Side-chain edits in a minibinder against a PRC-barrel domain-containing protein

The target is a PRC-barrel domain-containing protein: MLFTEVRGLPVLAADGGGPLGTVTSLTVDVVSGAVSHVRFRDGAFGRVGLSGRVGLSGRIGRSGRERAVPWDAVDTVAAGAVRLRPAAPCEGAPRAHHDLLGHRVLLDTGTGHGTVLDVAFDTRTARLLALFTTRGEVPAGRLRGLGDYALVVRAG

The starting minibinder, our first baseline, is: SNRPVRRLQGLLVQLATQMDSIDPDEMISQLEEVKAELEVYYAERGVDADDLQDAIDNLIDAVANDDKEQMHDALDDLAIAMEAALS

The two are predicted to dock like this:
């Protein structure tokens, strides 16, 4: 599944209650090479039909606090939603979080490799499979580091 | 024999992933030293390295100013200049 396919999906509680929020990003643990957390925001998007189009556009700023759950708290990603497990552990906001989408890609030789367009991962294992960049696909096994300036990949 | 190039690559990767934890005075010292080594390295090979030298100078200034946006812009330019010099 792609990060861009998960982004914007509703996050649903296990008990079938209304949406907890909308996915804003996925975080990555570089050491494990896997998705670590799902970030989501309690959003005014769920109330869009009541306020009209101009009100929606003028209120697209931060309408709620961003929250995160570990991927272990996700039961399924299916039918256009991220469903949480019953009684899943809840951690606060991620401490070291980078949104990989649009991030600079740097080879470990110091040369640029474009920016991240999308990321493929296995929703069952959370493992990253590939990075799709403006300068081509990079296997996720080449991911070496992630910092404020760039995501660093091995050149070969 | 391309040790100055590898040294610059290592400093760039360090800045890219560990920007908030570097010692700025030590980084400036290392960048100045590698700049001098690269000037000799490329002169011996008949390669015009003016753009690379300018990019390193801009990065030194950004580190000295402790300005993250300036450092990001300098790193962008340095990565371009390195790619051109390696081609």
């Amino acid at each position: 599944m792609l990060f861009t396919e998960v982004r914007g999906l509703p996050v649903l509680a296990a008990d079938g209650g209304g949406p907890l929020g909308t996915v804003t990003s996925l975080t990555v643990d570089v050491v494990s090479g896997a998705v670590s957390h799902v970030r989501f925001r309690d959003g005014a998007f769920g109330r869009v039909g009541l306020s009209g189009r101009v009100g929606l556009s003028g209120r697209i700023g931060r309408s709620g606090r961003e929250r995160a759950v570990p991927w272990d708290a996700v039961d399924t990603v299916a039918a256009g939603a991220v469903r949480l497990r019953p009684a899943a552990p809840c951690e606060g906001a991620p401490r070291a979080h980078h949104d990989l989408l649009g991030h600079r890609v740097l080879l470990d030789t110091g040369t640029g490799h474009g920016t991240v367009l999308d990321v493929a991962f296995d929703t069952r294992t959370a493992r990253l499979l590939a990075l799709f960049t403006t300068r081509g696909e990079v296997p996720a096994g080449r991911l070496r580091g992630l910092g404020d300036y760039a995501l660093v990949v091995r050149a070969g | 024999s391309n040790r100055p190039v590898r040294r610059l690559q290592g400093l760039l990767v360090q800045l890219a992933t560990q920007m908030d934890s570097i010692d700025p005075d030590e980084m400036i010292s290392q960048l100045e030293e590698v700049k001098a080594e690269l000037e000799v390295y490329y002169a011996e090979r008949g390669v015009d390295a003016d753009d690379l030298q300018d990019a390193i100078d801009n990065l030194i200034d950004a580190v000295a100013n402790d300005d993250k946006e300036q450092m990001h812009d300098a790193l962008d330019d340095l990565a371009i200049a390195m790619e051109a010099a390696l081609s």

All structures and binding effects here are predicted by computation, and none is measured.

(1) Problem: The edit E83Q changes the binder's Glu83, which forms a salt bridge from helix 4 to the target's Arg135. Would it disrupt binding? Solution: Yes, predicted binding is severely disrupted, and no reliable bound arrangement emerges. Glutamine has a similar shape but no charge, so the attraction to arginine probably matters. The baseline stays.

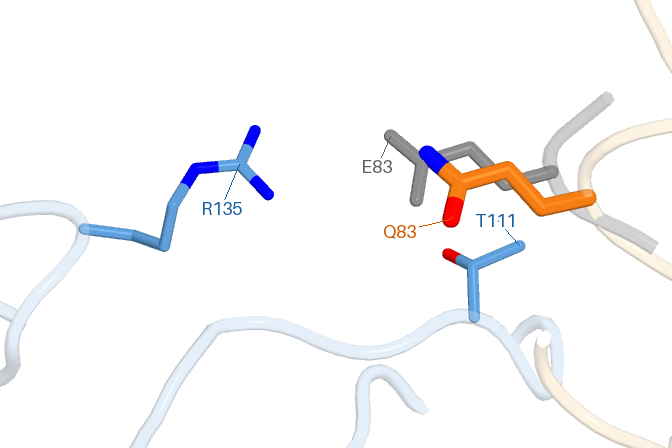
E83Q beside target Thr111 and Arg135, with the old side chain gray, the new one orange and target residues blue. Dashes in these pictures mark polar contacts in a single prediction; some don't hold up in repeat predictions, and the text doesn't count them.

(2) Problem: In binder helix 1, Gln9 rests against the target's Thr109 and hydrogen-bonds to its backbone. Does the Q9A candidate outperform the baseline? Solution: Yes, it is predicted to bind better. Ala9 still touches Thr109 without the hydrogen bond, which perhaps did not repay the cost of immobilizing a flexible glutamine. Q9A joins the baseline.

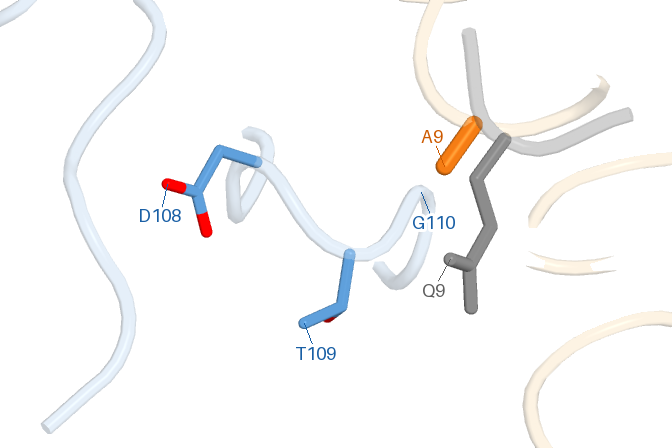
Q9A beside target Asp108, Thr109 and Gly110.

(3) Problem: Thr17 in binder helix 1 contacts target Gly145, Leu146 and Val152, while Ala79 in helix 4 grazes target Leu106 and the Gly110 to Gly112 loop. What is the net effect of T17Q with A79Q? Solution: A net loss in predicted binding. Gln17 keeps only Val152, while Gln79 meets Leu106 and hydrogen-bonds to target Tyr149 and the Gly112 backbone. Lost strand packing may outweigh the new bonds, but neither edit is isolated. Both are dropped.

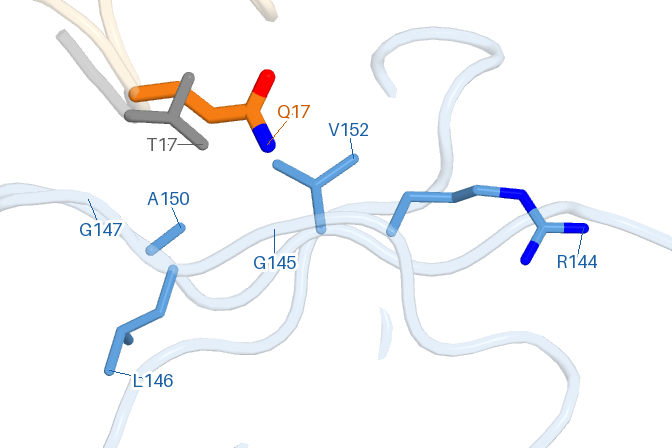
T17Q beside target Gly145, Leu146 and Val152.

(4) Problem: Ala16 in binder helix 1 lies against the target's Tyr149, their backbones sharing a hydrogen bond. Would A16M disrupt binding? Solution: Yes, modelled binding falls sharply, with no dependable placement on the target. Backbones this close probably leave too little room for methionine. Ala16 stays.

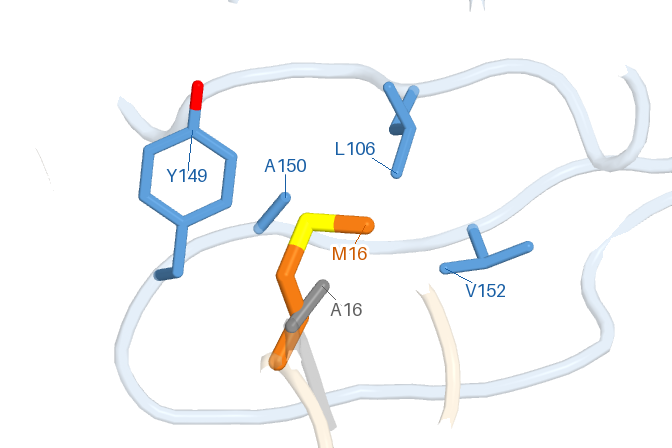
A16M laid onto the baseline's pose, near target Leu106, Tyr149, Ala150 and Val152.

(5) Problem: Leu75 in binder helix 4 also leans on the target's Tyr149. Does the L75P candidate outperform the baseline? Solution: No, it is predicted to underperform badly, and its docking is uncertain. Proline lacks both leucine's reach and the backbone amide hydrogen a helix uses, so packing and helix shape may both suffer. Leu75 stays.

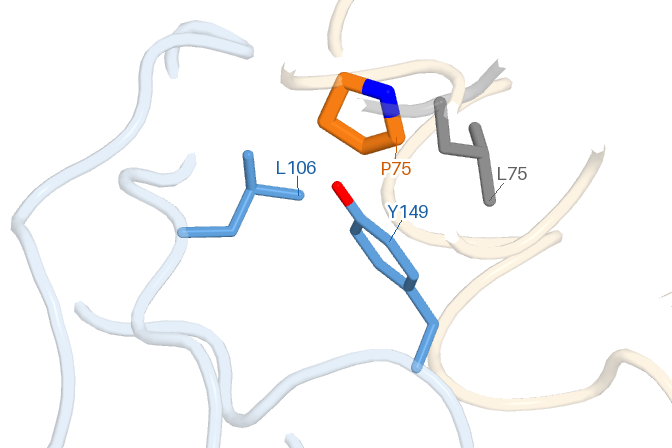
L75P overlaid on the baseline's pose, near target Leu106 and Tyr149.

(6) Problem: The binder's Ala79 only brushes target Leu106 and the Gly110 to Gly112 loop. What is the net effect of A79G? Solution: A large loss in computed binding. Gly79 makes no lasting contact. Such light contacts hardly explain the drop, so glycine may also loosen helix 4. The baseline stands.

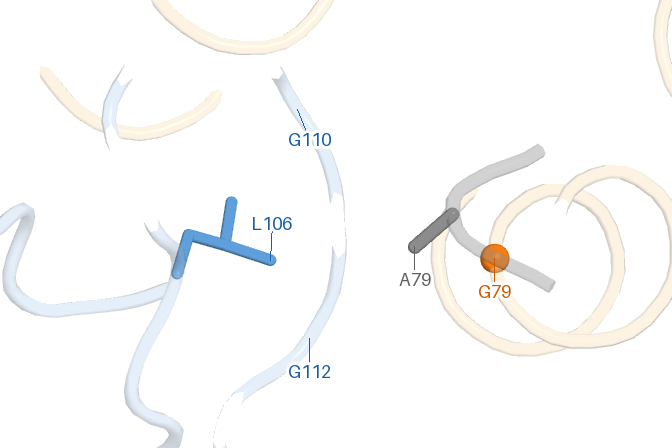
A79G beside target Leu106, Gly110 and Gly112.

(7) Problem: Leu12 in binder helix 1 makes only glancing contact with target Leu106 and Gly110. Would L12M disrupt binding? Solution: No, it enhances predicted binding. Met12 settles against Gly110, perhaps because an unbranched, flexible chain fits more easily over glycine's exposed backbone. L12M is carried forward.

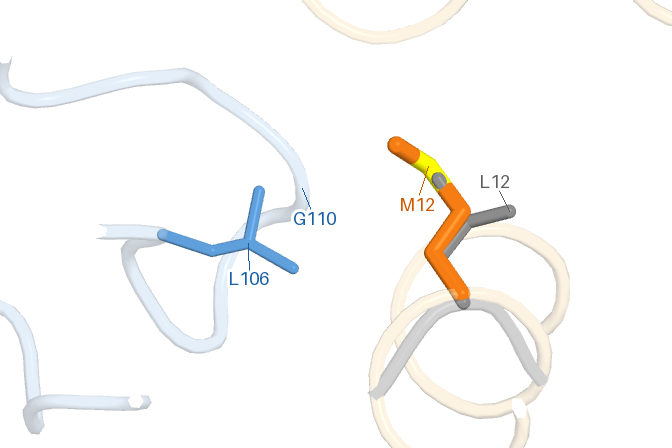
L12M beside target Leu106 and Gly110.

(8) Problem: Asp76 in binder helix 4 forms a salt bridge with target Arg104 and both touches and hydrogen-bonds to target Tyr149, while binder Ala79 skims target Leu106 and the neighboring loop. Does a candidate with D76R and A79L outperform the baseline? Solution: No, it fares far worse in prediction and yields no trustworthy complex. Arg76 probably repels Arg104, and Leu79 may crowd the loop, but their effects cannot be separated. Neither is kept.

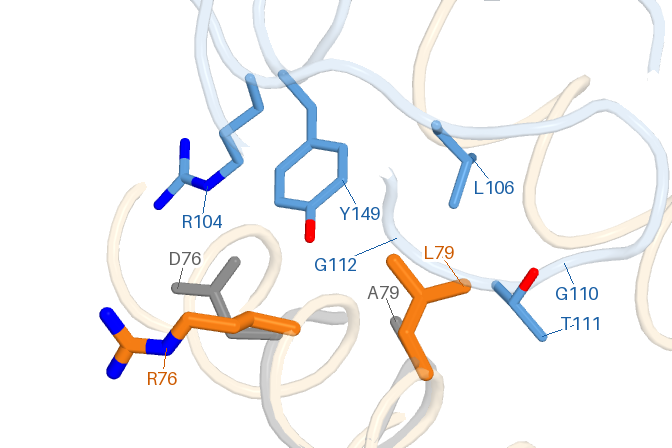
D76R and A79L laid onto the baseline's pose, near target Arg104, Leu106, Thr111 and Tyr149.

(9) Problem: Gln53 in binder helix 3 has no persistent contact with the target. What is the net effect of Q53M? Solution: Essentially none on predicted binding. Met53 finds no partner either, as expected away from the interface. Gln53 stays.

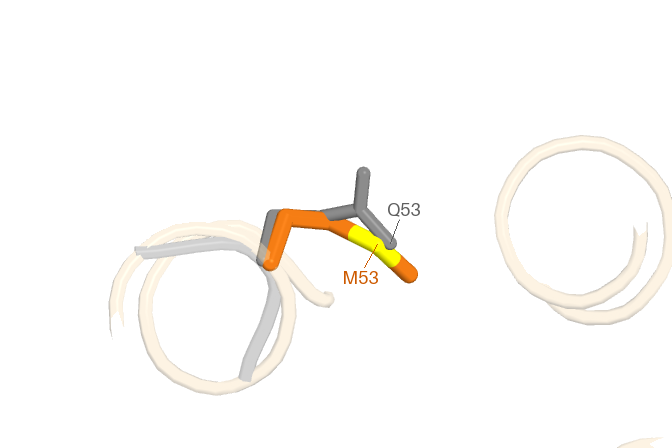
Q53M, with no target residue close enough to draw.

(10) Problem: The binder's Asp66 lies in a loop with no regular target contact, and its Met82 in helix 4 rests on target Gly110. Would D66G with M82N disrupt binding? Solution: No, the pair enhances modelled binding. Gly66 remains unengaged, while Asn82 hydrogen-bonds to the backbone of target Thr109 and Gly110. Binder Met12 and Ala79 gain packing against target Leu106 and Thr111, respectively, and binder Ala16 adds a backbone hydrogen bond to target Asp148, although binder Val13 loses target Asp108. The interface may seat better overall, but neither edit alone can be credited. Both enter the baseline.

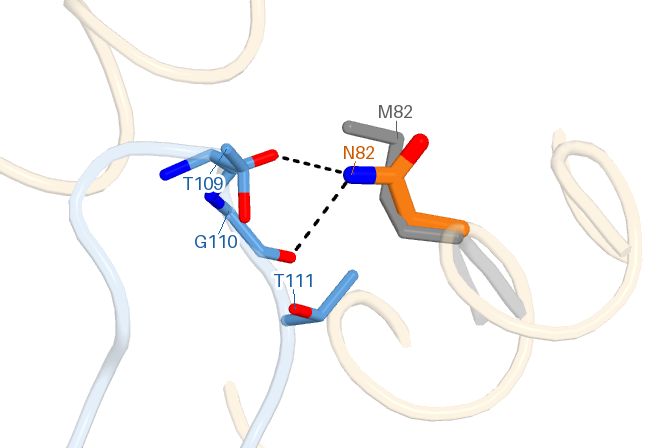
M82N beside target Thr109, Gly110 and Thr111.

(11) Problem: The binder's Leu75 still sits against target Tyr149. Does the L75W candidate outperform the baseline? Solution: No, predicted binding is far weaker, with no convincing bound structure. Tryptophan is probably too bulky. Together with the proline result, this suggests a need for a moderately sized hydrophobic residue that suits a helix. Leu75 stays.

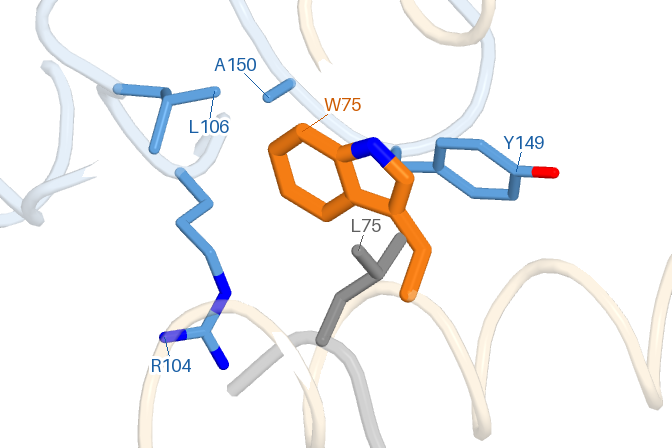
L75W beside target Arg104, Leu106, Tyr149 and Ala150.

(12) Problem: The binder's Ala16 touches target Tyr149 and now shares backbone hydrogen bonds with both it and Asp148. What is the net effect of A16L? Solution: A large loss in predicted binding, leaving the binder's position unresolved. Like methionine, leucine likely forces the backbones apart. The baseline is unchanged.

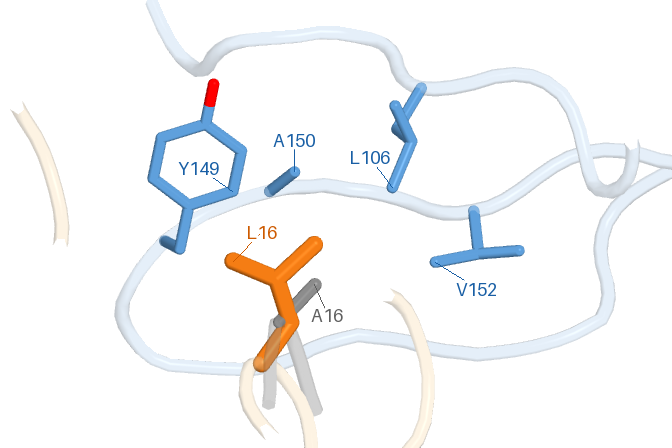
A16L overlaid on the baseline's pose, near target Leu106, Tyr149, Ala150 and Val152.

(13) Problem: The binder's Thr17 lies on the target's strand residues Gly145, Leu146 and Val152. Would T17V disrupt binding? Solution: No, computed binding looks undisturbed. Valine keeps the same contacts, suggesting that the compact, branched shape matters more than threonine's hydroxyl. The baseline retains Thr17.

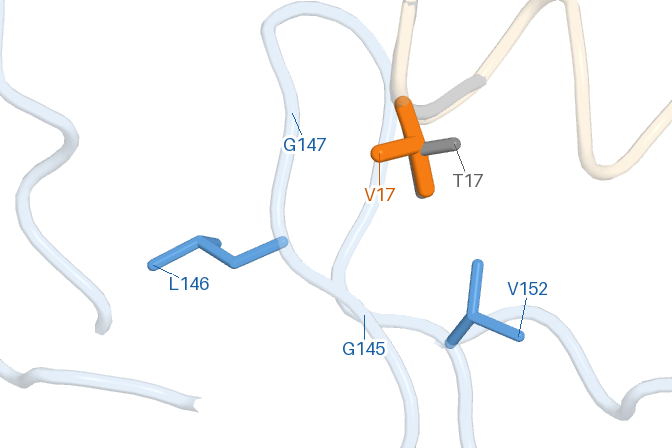
T17V beside target Gly145, Leu146, Gly147 and Val152.

(14) Problem: Binder Thr17 has those same strand contacts, and binder Asn82 hydrogen-bonds to the backbone of target Thr109 and Gly110. Does T17V with N82L outperform the baseline? Solution: No, they are predicted to perform alike. Val17 preserves the packing, and Leu82 rests on Gly110 without the hydrogen bonds. Binder Val13 regains target Asp108, while binder Met12 loses target Leu106. Since T17V alone changes little, Asn82's hydrogen bonds appear replaceable by packing. Neither edit is adopted.

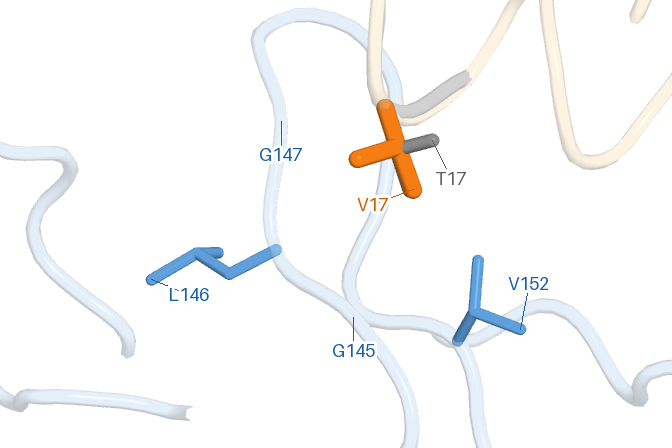
The T17V edit of this pair, beside target Gly145, Leu146 and Val152.

(15) Problem: In binder helix 1, Val13 touches target Val152, and Ala16 pairs with the backbone of target Asp148 and Tyr149. What is the net effect of V13H with A16V? Solution: A net loss in modelled binding. His13 still meets Val152, and Val16 contacts target Tyr149, Ala150 and Val152 but loses the backbone bonds. Binder Thr17 loses target Leu146 and Val152, binder His72 loses its hydrogen bond to Asp148, and binder Asp20 approaches that same negative residue. Extra bulk at position 16 may shift the helix, though His13 could contribute. Both edits are dropped.

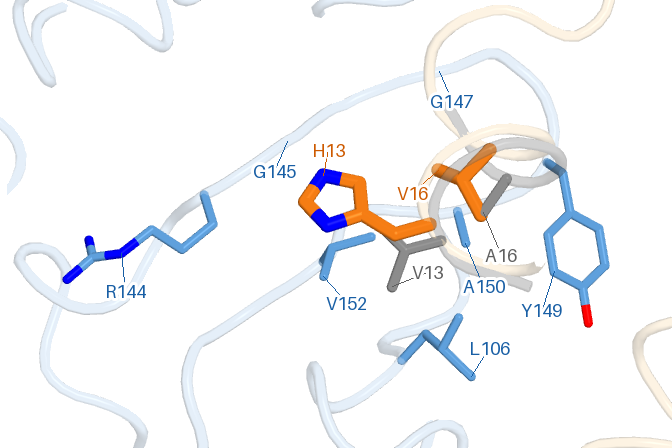
V13H and A16V beside target Leu106, Tyr149, Ala150 and Val152.

(16) Problem: Asp25 in binder helix 2 makes no sustained target contact. Would D25E disrupt binding? Solution: No, predicted binding is about the same. Glu25 keeps the charge and likewise stays out of the interface. The baseline retains Asp25.

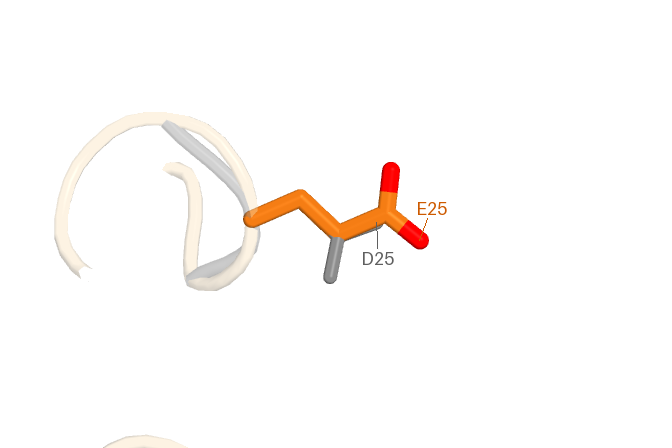
D25E, with no target residue near enough to show.

The best design overall carries Q9A, L12M, D66G and M82N, and ranks far above the start in predicted binding: SNRPVRRLAGLMVQLATQMDSIDPDEMISQLEEVKAELEVYYAERGVDADDLQDAIDNLIDAVANGDKEQMHDALDDLAIANEAALS

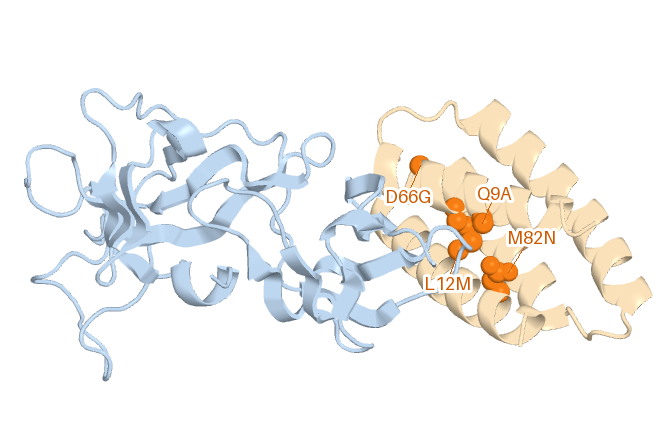
The final complex, with the target pale blue, the binder pale orange and side chains that differ from the start as orange spheres.

The predictions favor a binder whose helices 1 and 4 meet the target around its Tyr149 and its Thr109 to Gly112 loop. On helix 1, that means alanine at 9, flexible methionine at 12, and compact threonine or valine at 17, with Val13 resting on target Val152. Alanine at 16 appears especially important for letting the backbones pair.

On helix 4, they favor leucine at 75, alanine at 79, and the acidic Asp76 and Glu83 facing target Arg104 and Arg135, respectively. Binder His72 hydrogen-bonds to target Asp148, though it is never varied, and position 82 accepts asparagine or leucine. The predictions argue against bulk at 16, proline or tryptophan at 75, glycine at 79 and losing the charge at 83. Reversing the charge at 76 or enlarging 79 also looks risky, although that evidence comes only from paired edits.